Client: Which surface does this minibinder cover on its target, a single-stranded DNA-binding protein from Bacteroidota?

The target sequence: MLKAQIIGHIGNDAFVHTNEAGSVANFSVAHSERWKDSKGVQKERTTWVSCSLFDKENVYPYLKKGQQVYVEGFPGAKQYKDREDKLIPQMTIRVNSIQLLGGAKSSGAGNDQETTAGATGAAAGNDVTDDLPF

The starting binder: SAKRRLARRFKRFLRDQLFAEDFSYRRLEREARRLFRGHPRARRFAIRAADRFLDTGDPVGAPYEGLELFKRYLAQ

In silico complex, binder last:
């Protein structure tokens, strides 16, 4: 078994492609770490992982910038060339399981729970987001 | 319509260049100049998406922002 897991925030709304063979949503997840160095200066490091979620069109509308997610799947790596043709590594995950975190959807209906990989993250319920609450 | 076709062409360009296994900034620049010769704003939005990707390290968010900005430009 080869598997990777990340908790982080979606960097921008997912980029969705659909054709006759199926669908994919591409999105990035940022994991941030914060600490103070030996001089007491606050530091921060952000790690980006490129995610692909296949054939889960019911989830795609919830993959919005700022949504916190737990992502699990098959890890990979690819490379790209920057402005100076320097090879830069890029971590990837082909998503097997995703859970929207942080959305407190009150479901007042005695539900035992539901939603570890359901993508109906109660986070969608933020009315302050207005046009498309989760 | 012509705008809708341009938007689809732009989305496909971003997909082909920024999600490629072998993304190259210089290749994206050359292809944007060629494919969007009559559409300087499309070229500018494409290059901005690549610049954002390199500046933030966000391989998916950057192309999405480029596409959304371009779609808003077309809708005005």
């Amino acid at each position: 078994m080869l598997k990777a897991q990340i908790i982080g925030h979606i960097g921008n709304d997912a980029f969705v492609h659909t054709n006759e063979a199926g669908s994919v949503a591409n999105f990035s997840v940022a994991h941030s770490e914060r600490w103070k160095d030996s001089k007491g200066v606050q530091k921060e490091r952000t790690t980006w992982v490129s995610c692909s979620l296949f054939d889960k069109e019911n989830v795609y509308p919830y993959l919005k910038k700022g949504q916190q997610v737990y992502v699990e799947g098959f890890p990979g790596a690819k490379q790209y060339k920057d402005r100076e043709d320097k090879l830069i590594p890029q971590m990837t995950i082909r998503v097997n399981s995703i859970q929207l975190l942080g959305g407190a959807k009150s479901s007042g209906a005695g539900n035992d729970q539901e939603t570890t990989a359901g993508a109906t993250g109660a986070a969608a319920g933020n009315d302050v987001t207005d046009d498309l609450p989760f | 319509s012509a705008k809708r076709r341009l938007a689809r062409r732009f989305k496909r360009f971003l997909r082909d260049q920024l999600f490629a296994e072998d993304f190259s900034y210089r290749r994206l620049e050359r292809e944007a100049r060629r494919l969007f010769r009559g559409h300087p704003r499309a070229r500018r939005f494409a290059i901005r998406a690549a610049d954002r990707f390199l500046d933030t390290g966000d391989p998916v968010g950057a192309p999405y922002e480029g596409l959304e900005l371009f779609k808003r430009y077309l809708a005005q």

Consultant: It lies across target strands bearing Phe15, Asn26, Ser28, Trp48 and Tyr80, and reaches the loop holding Arg83. All structures and binding verdicts here come from computation, not experiment.

Client: How does the binder fare with p.Leu14Met/p.Leu54Phe? Leu14 has no lasting target contact, while Leu54 rests against target Tyr80, Asp82 and Arg83.

Consultant: This candidate is predicted to be damaging, and has no reliable placement on the target. Phenylalanine may be too bulky at 54, though either substitution could be responsible.

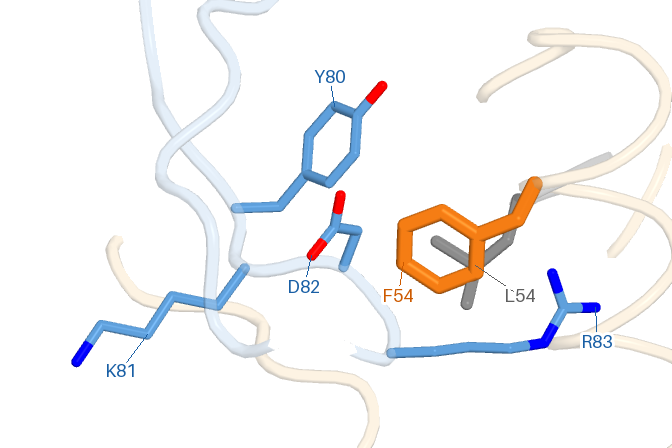
Binder p.Leu54Phe near target Tyr80, Asp82 and Arg83, with the old side chain gray, the new one orange and target residues blue. Dashes in these pictures mark polar contacts in a single prediction; the description keeps to bonds found in a majority of the models.

Client: What about p.Asp51Trp/p.Val60Asn? Asp51 forms a salt bridge with target Arg83, and Val60 sits on target Asn26, Phe27 and Ser28.

Consultant: The pair is predicted to be damaging, leaving the binding mode uncertain. Losing a charge partner, or putting a polar amide into a packed site, could explain it.

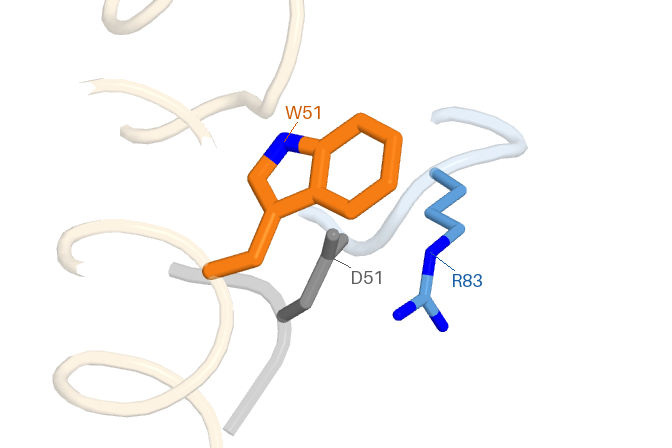
Binder p.Asp51Trp, overlaid on the earlier pose, beside target Arg83.

Client: And p.Glu21Asp/p.Leu54Val? Loop residue Glu21 grazes target Lys78 and Gln79, and Leu54 meets target Tyr80, Asp82 and Arg83.

Consultant: Together they are predicted to be advantageous, making this the incumbent, the design to beat. Both shorter side chains keep the same neighbors, so the contacts don't explain the gain.

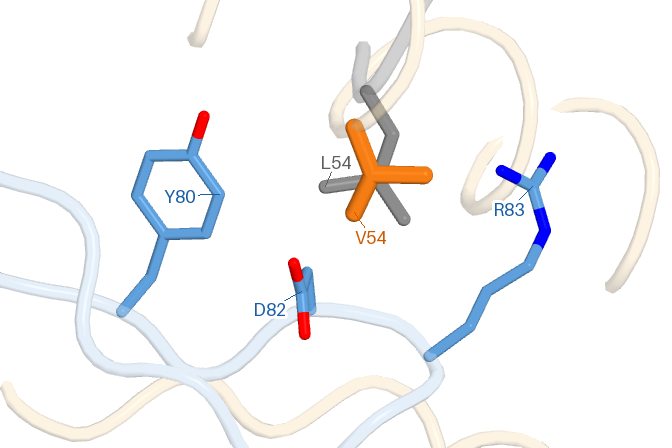
Binder p.Leu54Val with target Tyr80, Asp82 and Arg83.

Client: What happens with p.Asp55Lys/p.Leu67Gln? Asp55 pairs with target Arg83, and Leu67 leans on Phe134 at the target's tail end.

Consultant: The candidate is predicted to be severely damaging, with no trustworthy docking. Lysine may repel the arginine, and glutamine is probably a poorer partner for an aromatic ring.

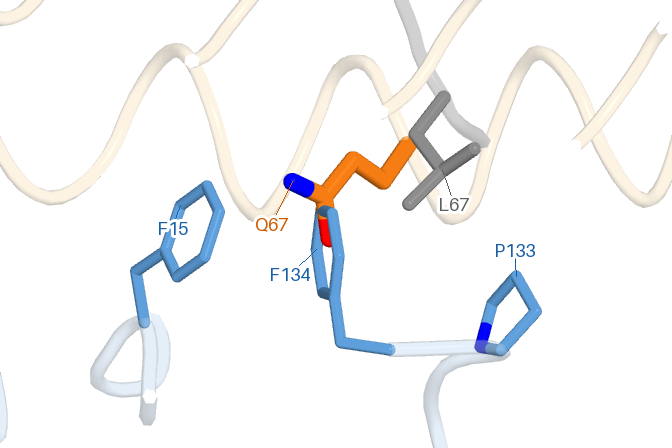
Binder p.Leu67Gln, overlaid on the earlier pose, near target Phe15, Pro133 and Phe134.

Client: How about p.Asp55Ser/p.Thr56Ile? Asp55 has that salt bridge, while Thr56 only brushes target Trp48.

Consultant: Heavily damaging is the prediction, and the pose is again unresolved. Both replacements of Asp55 remove its negative charge, which suggests the bridge matters, although neither comes alone.

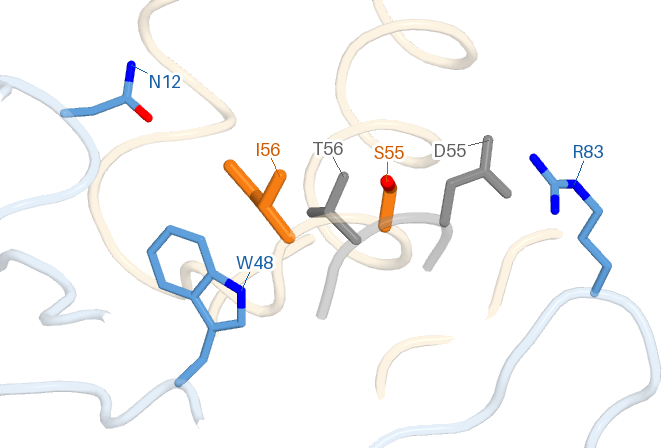
Binder p.Asp55Ser/p.Thr56Ile, overlaid on the earlier pose, with target Asn12, Trp48 and Arg83.

Client: And p.Arg26Lys/p.Leu67Gly? Arg26 hydrogen-bonds to the backbone of target Arg83, and Leu67 contacts target Phe134.

Consultant: These are predicted to be strongly damaging, and no dependable complex emerges. Lysine keeps the charge, whereas glycine removes a hydrophobic side chain and tends to loosen helices, making it the likelier cause.

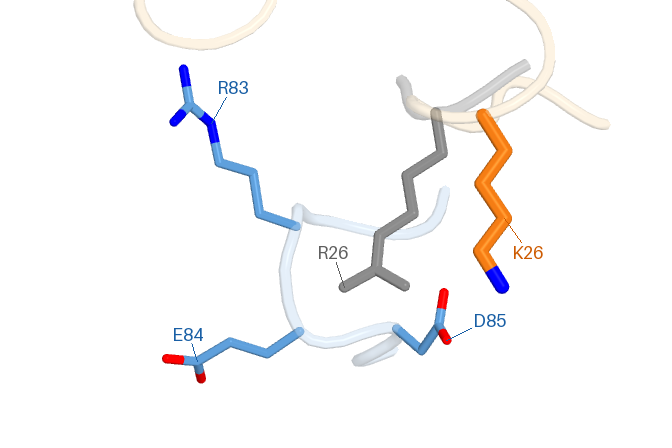
Binder p.Arg26Lys near target Arg83, Glu84 and Asp85.

Client: What of p.Val54Thr/p.Gly61Trp? Val54 nestles against target Tyr80, Asp82 and Arg83; Gly61 skims target Asn12 and Ser28.

Consultant: This too is predicted to be severely damaging, without a credible pose. Tryptophan may not fit where glycine approaches the target, and threonine adds polarity to a packed position.

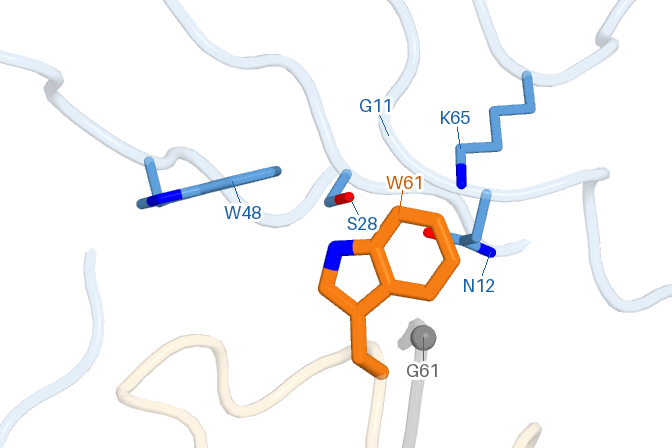
Binder p.Gly61Trp among target Asn12, Ser28 and Trp48.

Client: What does p.Tyr64His do? Tyr64, in the fourth helix, lies along target Asn12 to Phe15 and hydrogen-bonds to the backbone of target Asp13 and Ala14.

Consultant: It is predicted to be advantageous and joins the incumbent. His64 keeps both backbone bonds and still touches target Asp13 and Phe15, while binder Arg15 gains contact with target His17. The smaller ring may fit this edge more comfortably.

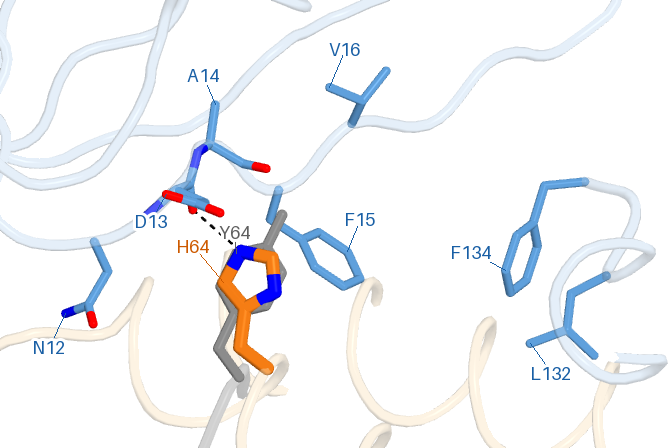
Binder p.Tyr64His beside target Asp13, Ala14 and Phe15.

Client: And p.Lys11Phe/p.Pro63Ile? Lys11, in the first helix, touches target Phe15, Leu132 and Phe134, and Pro63 also touches that Phe15.

Consultant: The pair is predicted to be highly advantageous, and both are carried forward. Phe11 meets target Phe15, Asp131 and Leu132, and Ile63 stays on Phe15. Binder Arg12 and Asp21 gain salt bridges to target Asp131 and Lys78, respectively, though some contacts go, including binder Phe19's with target Phe15. Better hydrophobic cover of that ring is a plausible reason, but neither substitution can claim it alone.

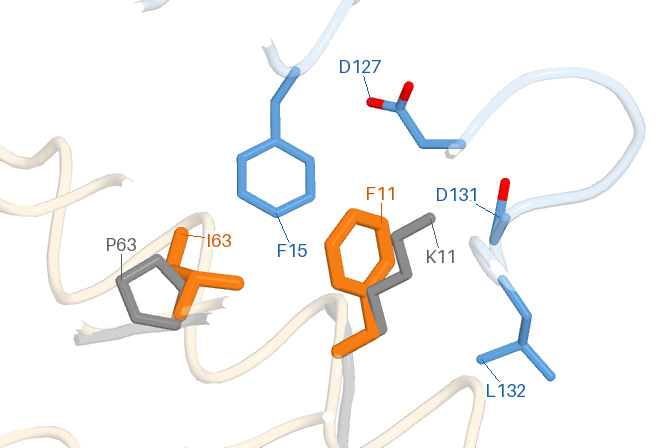
Binder p.Lys11Phe/p.Pro63Ile near target Phe15, Asp131 and Leu132, with the old binder overlaid on the new pose.

Client: How does p.Asp21Gln/p.Ser24Trp compare? Asp21 now pairs with target Lys78, and Ser24 rests on target Lys81.

Consultant: It is predicted to be damaging. Gln21 still touches Lys78 but cannot form the salt bridge. Trp24 keeps Lys81 and adds a hydrogen bond to target Asp85, which apparently does not compensate.

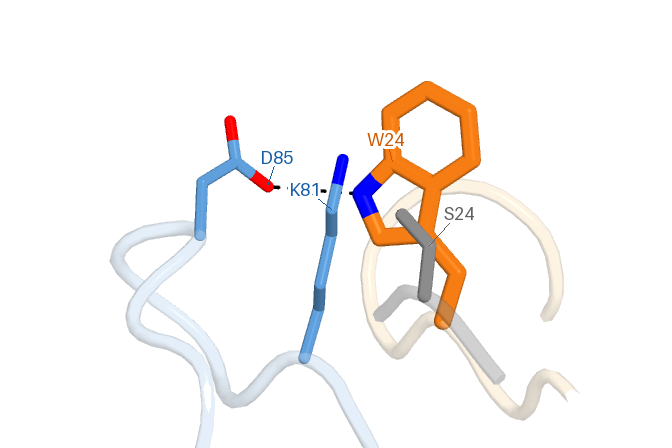
Binder p.Ser24Trp with target Lys81 and Asp85.

Client: What about p.Phe19Met? Phe19 sits against target Asn26.

Consultant: That is predicted to be tolerated, with no real change, so the incumbent stays. Met19 keeps Asn26 and makes a backbone hydrogen bond to target Lys78, while binder Phe11 and Arg12 lose target Asp131. An aromatic ring seems unnecessary here.

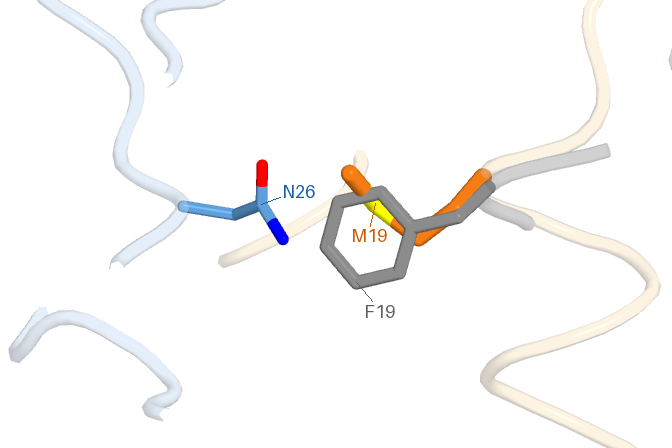
Binder p.Phe19Met beside target Asn26.

Client: And p.Arg8Ala? Arg8 lies against target Asp131.

Consultant: The prediction is neutral: tolerated, but not adopted. Ala8 makes no persistent contact, and binder Phe11 and Arg12 again let go of Asp131, suggesting that this acidic residue contributes little.

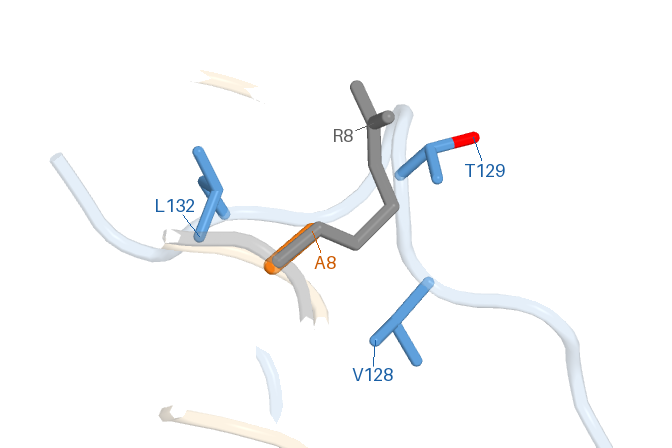
Binder p.Arg8Ala near target Val128, Thr129 and Leu132, with the old binder overlaid on the new pose.

Client: What comes of p.Ala7Leu/p.Pro59His? Ala7 touches target Leu132, and Pro59 is at the fringe of target Ser28, Ser50 and Gln90.

Consultant: Both together are predicted to be tolerated, leaving the incumbent in place. Leu7 reaches target Phe134 and His59 hydrogen-bonds to target Ser50, but binder Leu67 loses target Phe15. Gains and losses may cancel.

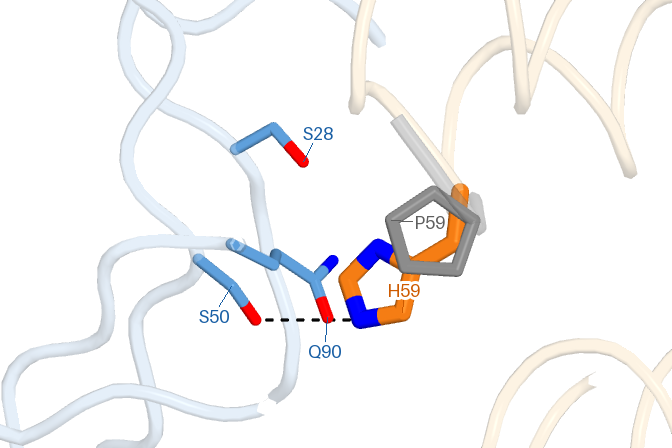
Binder p.Pro59His with target Ser28, Ser50 and Gln90.

Client: And p.Arg26Ser/p.Gln76Arg? Arg26 bonds to the backbone of target Arg83 and pairs with target Asp85; Gln76 has no regular contact.

Consultant: This candidate is predicted to be tolerated, without displacing the incumbent. Ser26 hardly reaches Asp85, and Arg76 stays clear of the target. Arg26's bonds therefore look dispensable, perhaps because they are exposed to water.

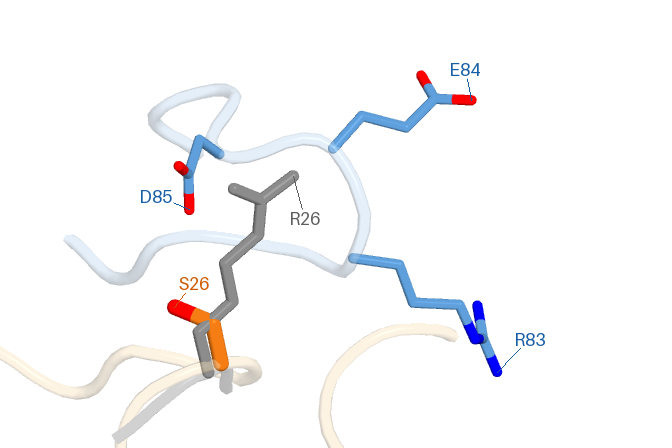
Binder p.Arg26Ser near target Arg83, Glu84 and Asp85.

Client: What about p.Phe23Trp/p.Gly57Ile? Phe23 rests on target Tyr80 and bonds backbone to backbone with target Lys81. Gly57 lightly touches target Ser50, Tyr80 and Gln90.

Consultant: They are predicted to be very damaging, with no convincing placement. Both add bulk to binder loops near target Tyr80, so crowding is plausible, as is strain from replacing a flexible glycine.

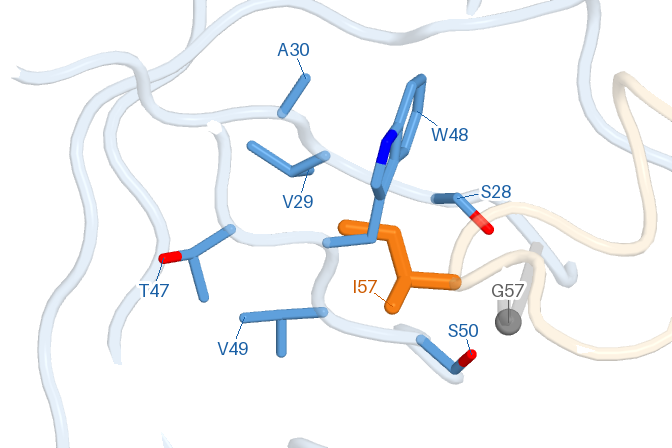
Binder p.Gly57Ile, overlaid on the earlier pose, near target Ser28, Trp48 and Ser50.

Client: How does p.Arg26Lys/p.Lys71Glu fare? Arg26 holds target Arg83 and Asp85, and Lys71 lies against target Phe134.

Consultant: It is predicted to be damaging. Lys26 keeps the Asp85 salt bridge but drops the backbone bond, and Glu71 loses touch with the target. Since even serine is accepted at 26, I suspect Glu71, which the target's acidic tail may repel.

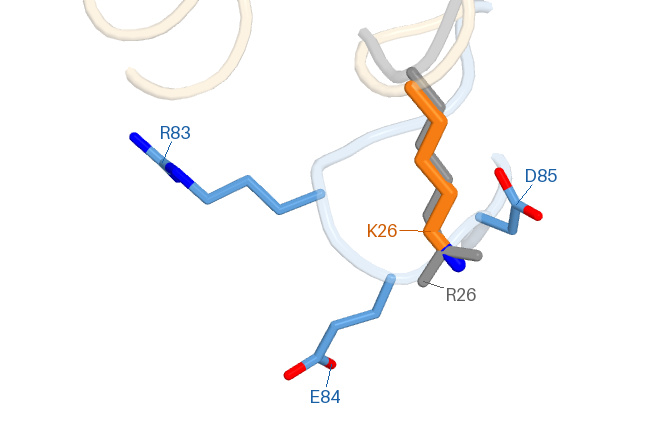
Binder p.Arg26Lys beside target Arg83, Glu84 and Asp85.

Client: And p.Tyr25His/p.Leu67Glu? Tyr25 bonds to the backbone of target Lys81 and covers target Asp82 and Arg83. Leu67 contacts target Phe15, Pro133 and Phe134.

Consultant: The combination is predicted to be damaging. His25 preserves the tyrosine's contacts, but Glu67 only grazes target Phe15, and binder Phe11 loses that ring. A charge probably disrupts this hydrophobic cluster, consistent with the glutamine and glycine candidates at 67, though each has a second substitution.

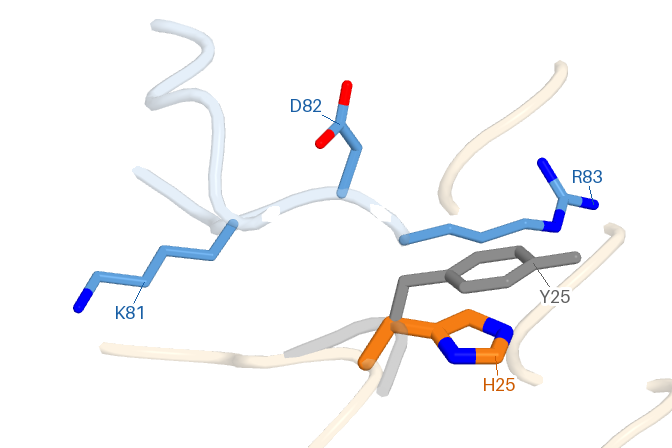
Binder p.Tyr25His with target Lys81, Asp82 and Arg83.

Client: Which design comes out best overall?

Consultant: The incumbent carrying p.Lys11Phe/p.Glu21Asp/p.Leu54Val/p.Pro63Ile/p.Tyr64His. It is predicted to bind far better than the start, with a confidently modelled interface.

Its sequence: SAKRRLARRFFRFLRDQLFADDFSYRRLEREARRLFRGHPRARRFAIRAADRFVDTGDPVGAIHEGLELFKRYLAQ

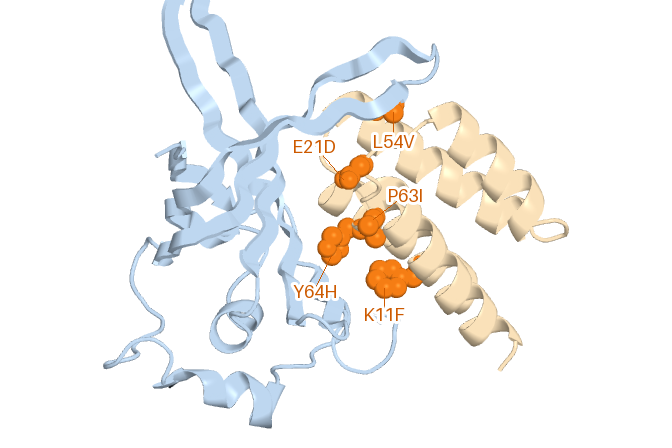
The final complex, with the target pale blue, the binder pale orange and side chains that differ from the start as orange spheres.

Client: So what does this target want from a binder?

Consultant: The predictions favor hydrophobic cover over target Phe15 and the tail from Leu132 to Phe134, supplied by binder Phe11, Ile63 and Leu67. Beside them, histidine at 64 bonds to the target backbone, and Val60 rests on target Asn26 and Phe27.

Around target Tyr80 to Arg83, they favor backbone pairing through binder Phe23 and Tyr25, a compact nonpolar residue at 54, and acids at 51 and 55 facing target Arg83. Binder Asp21 offers a charge partner for target Lys78. Binder positions 7, 8, 19, 26, 59 and 76 appear more forgiving.

Most warnings come from paired substitutions and so remain tentative, but the predictions argue against removing those acids, making 67 polar or glycine, putting an acid at 71, or replacing binder Gly57 and Gly61 with bulky side chains.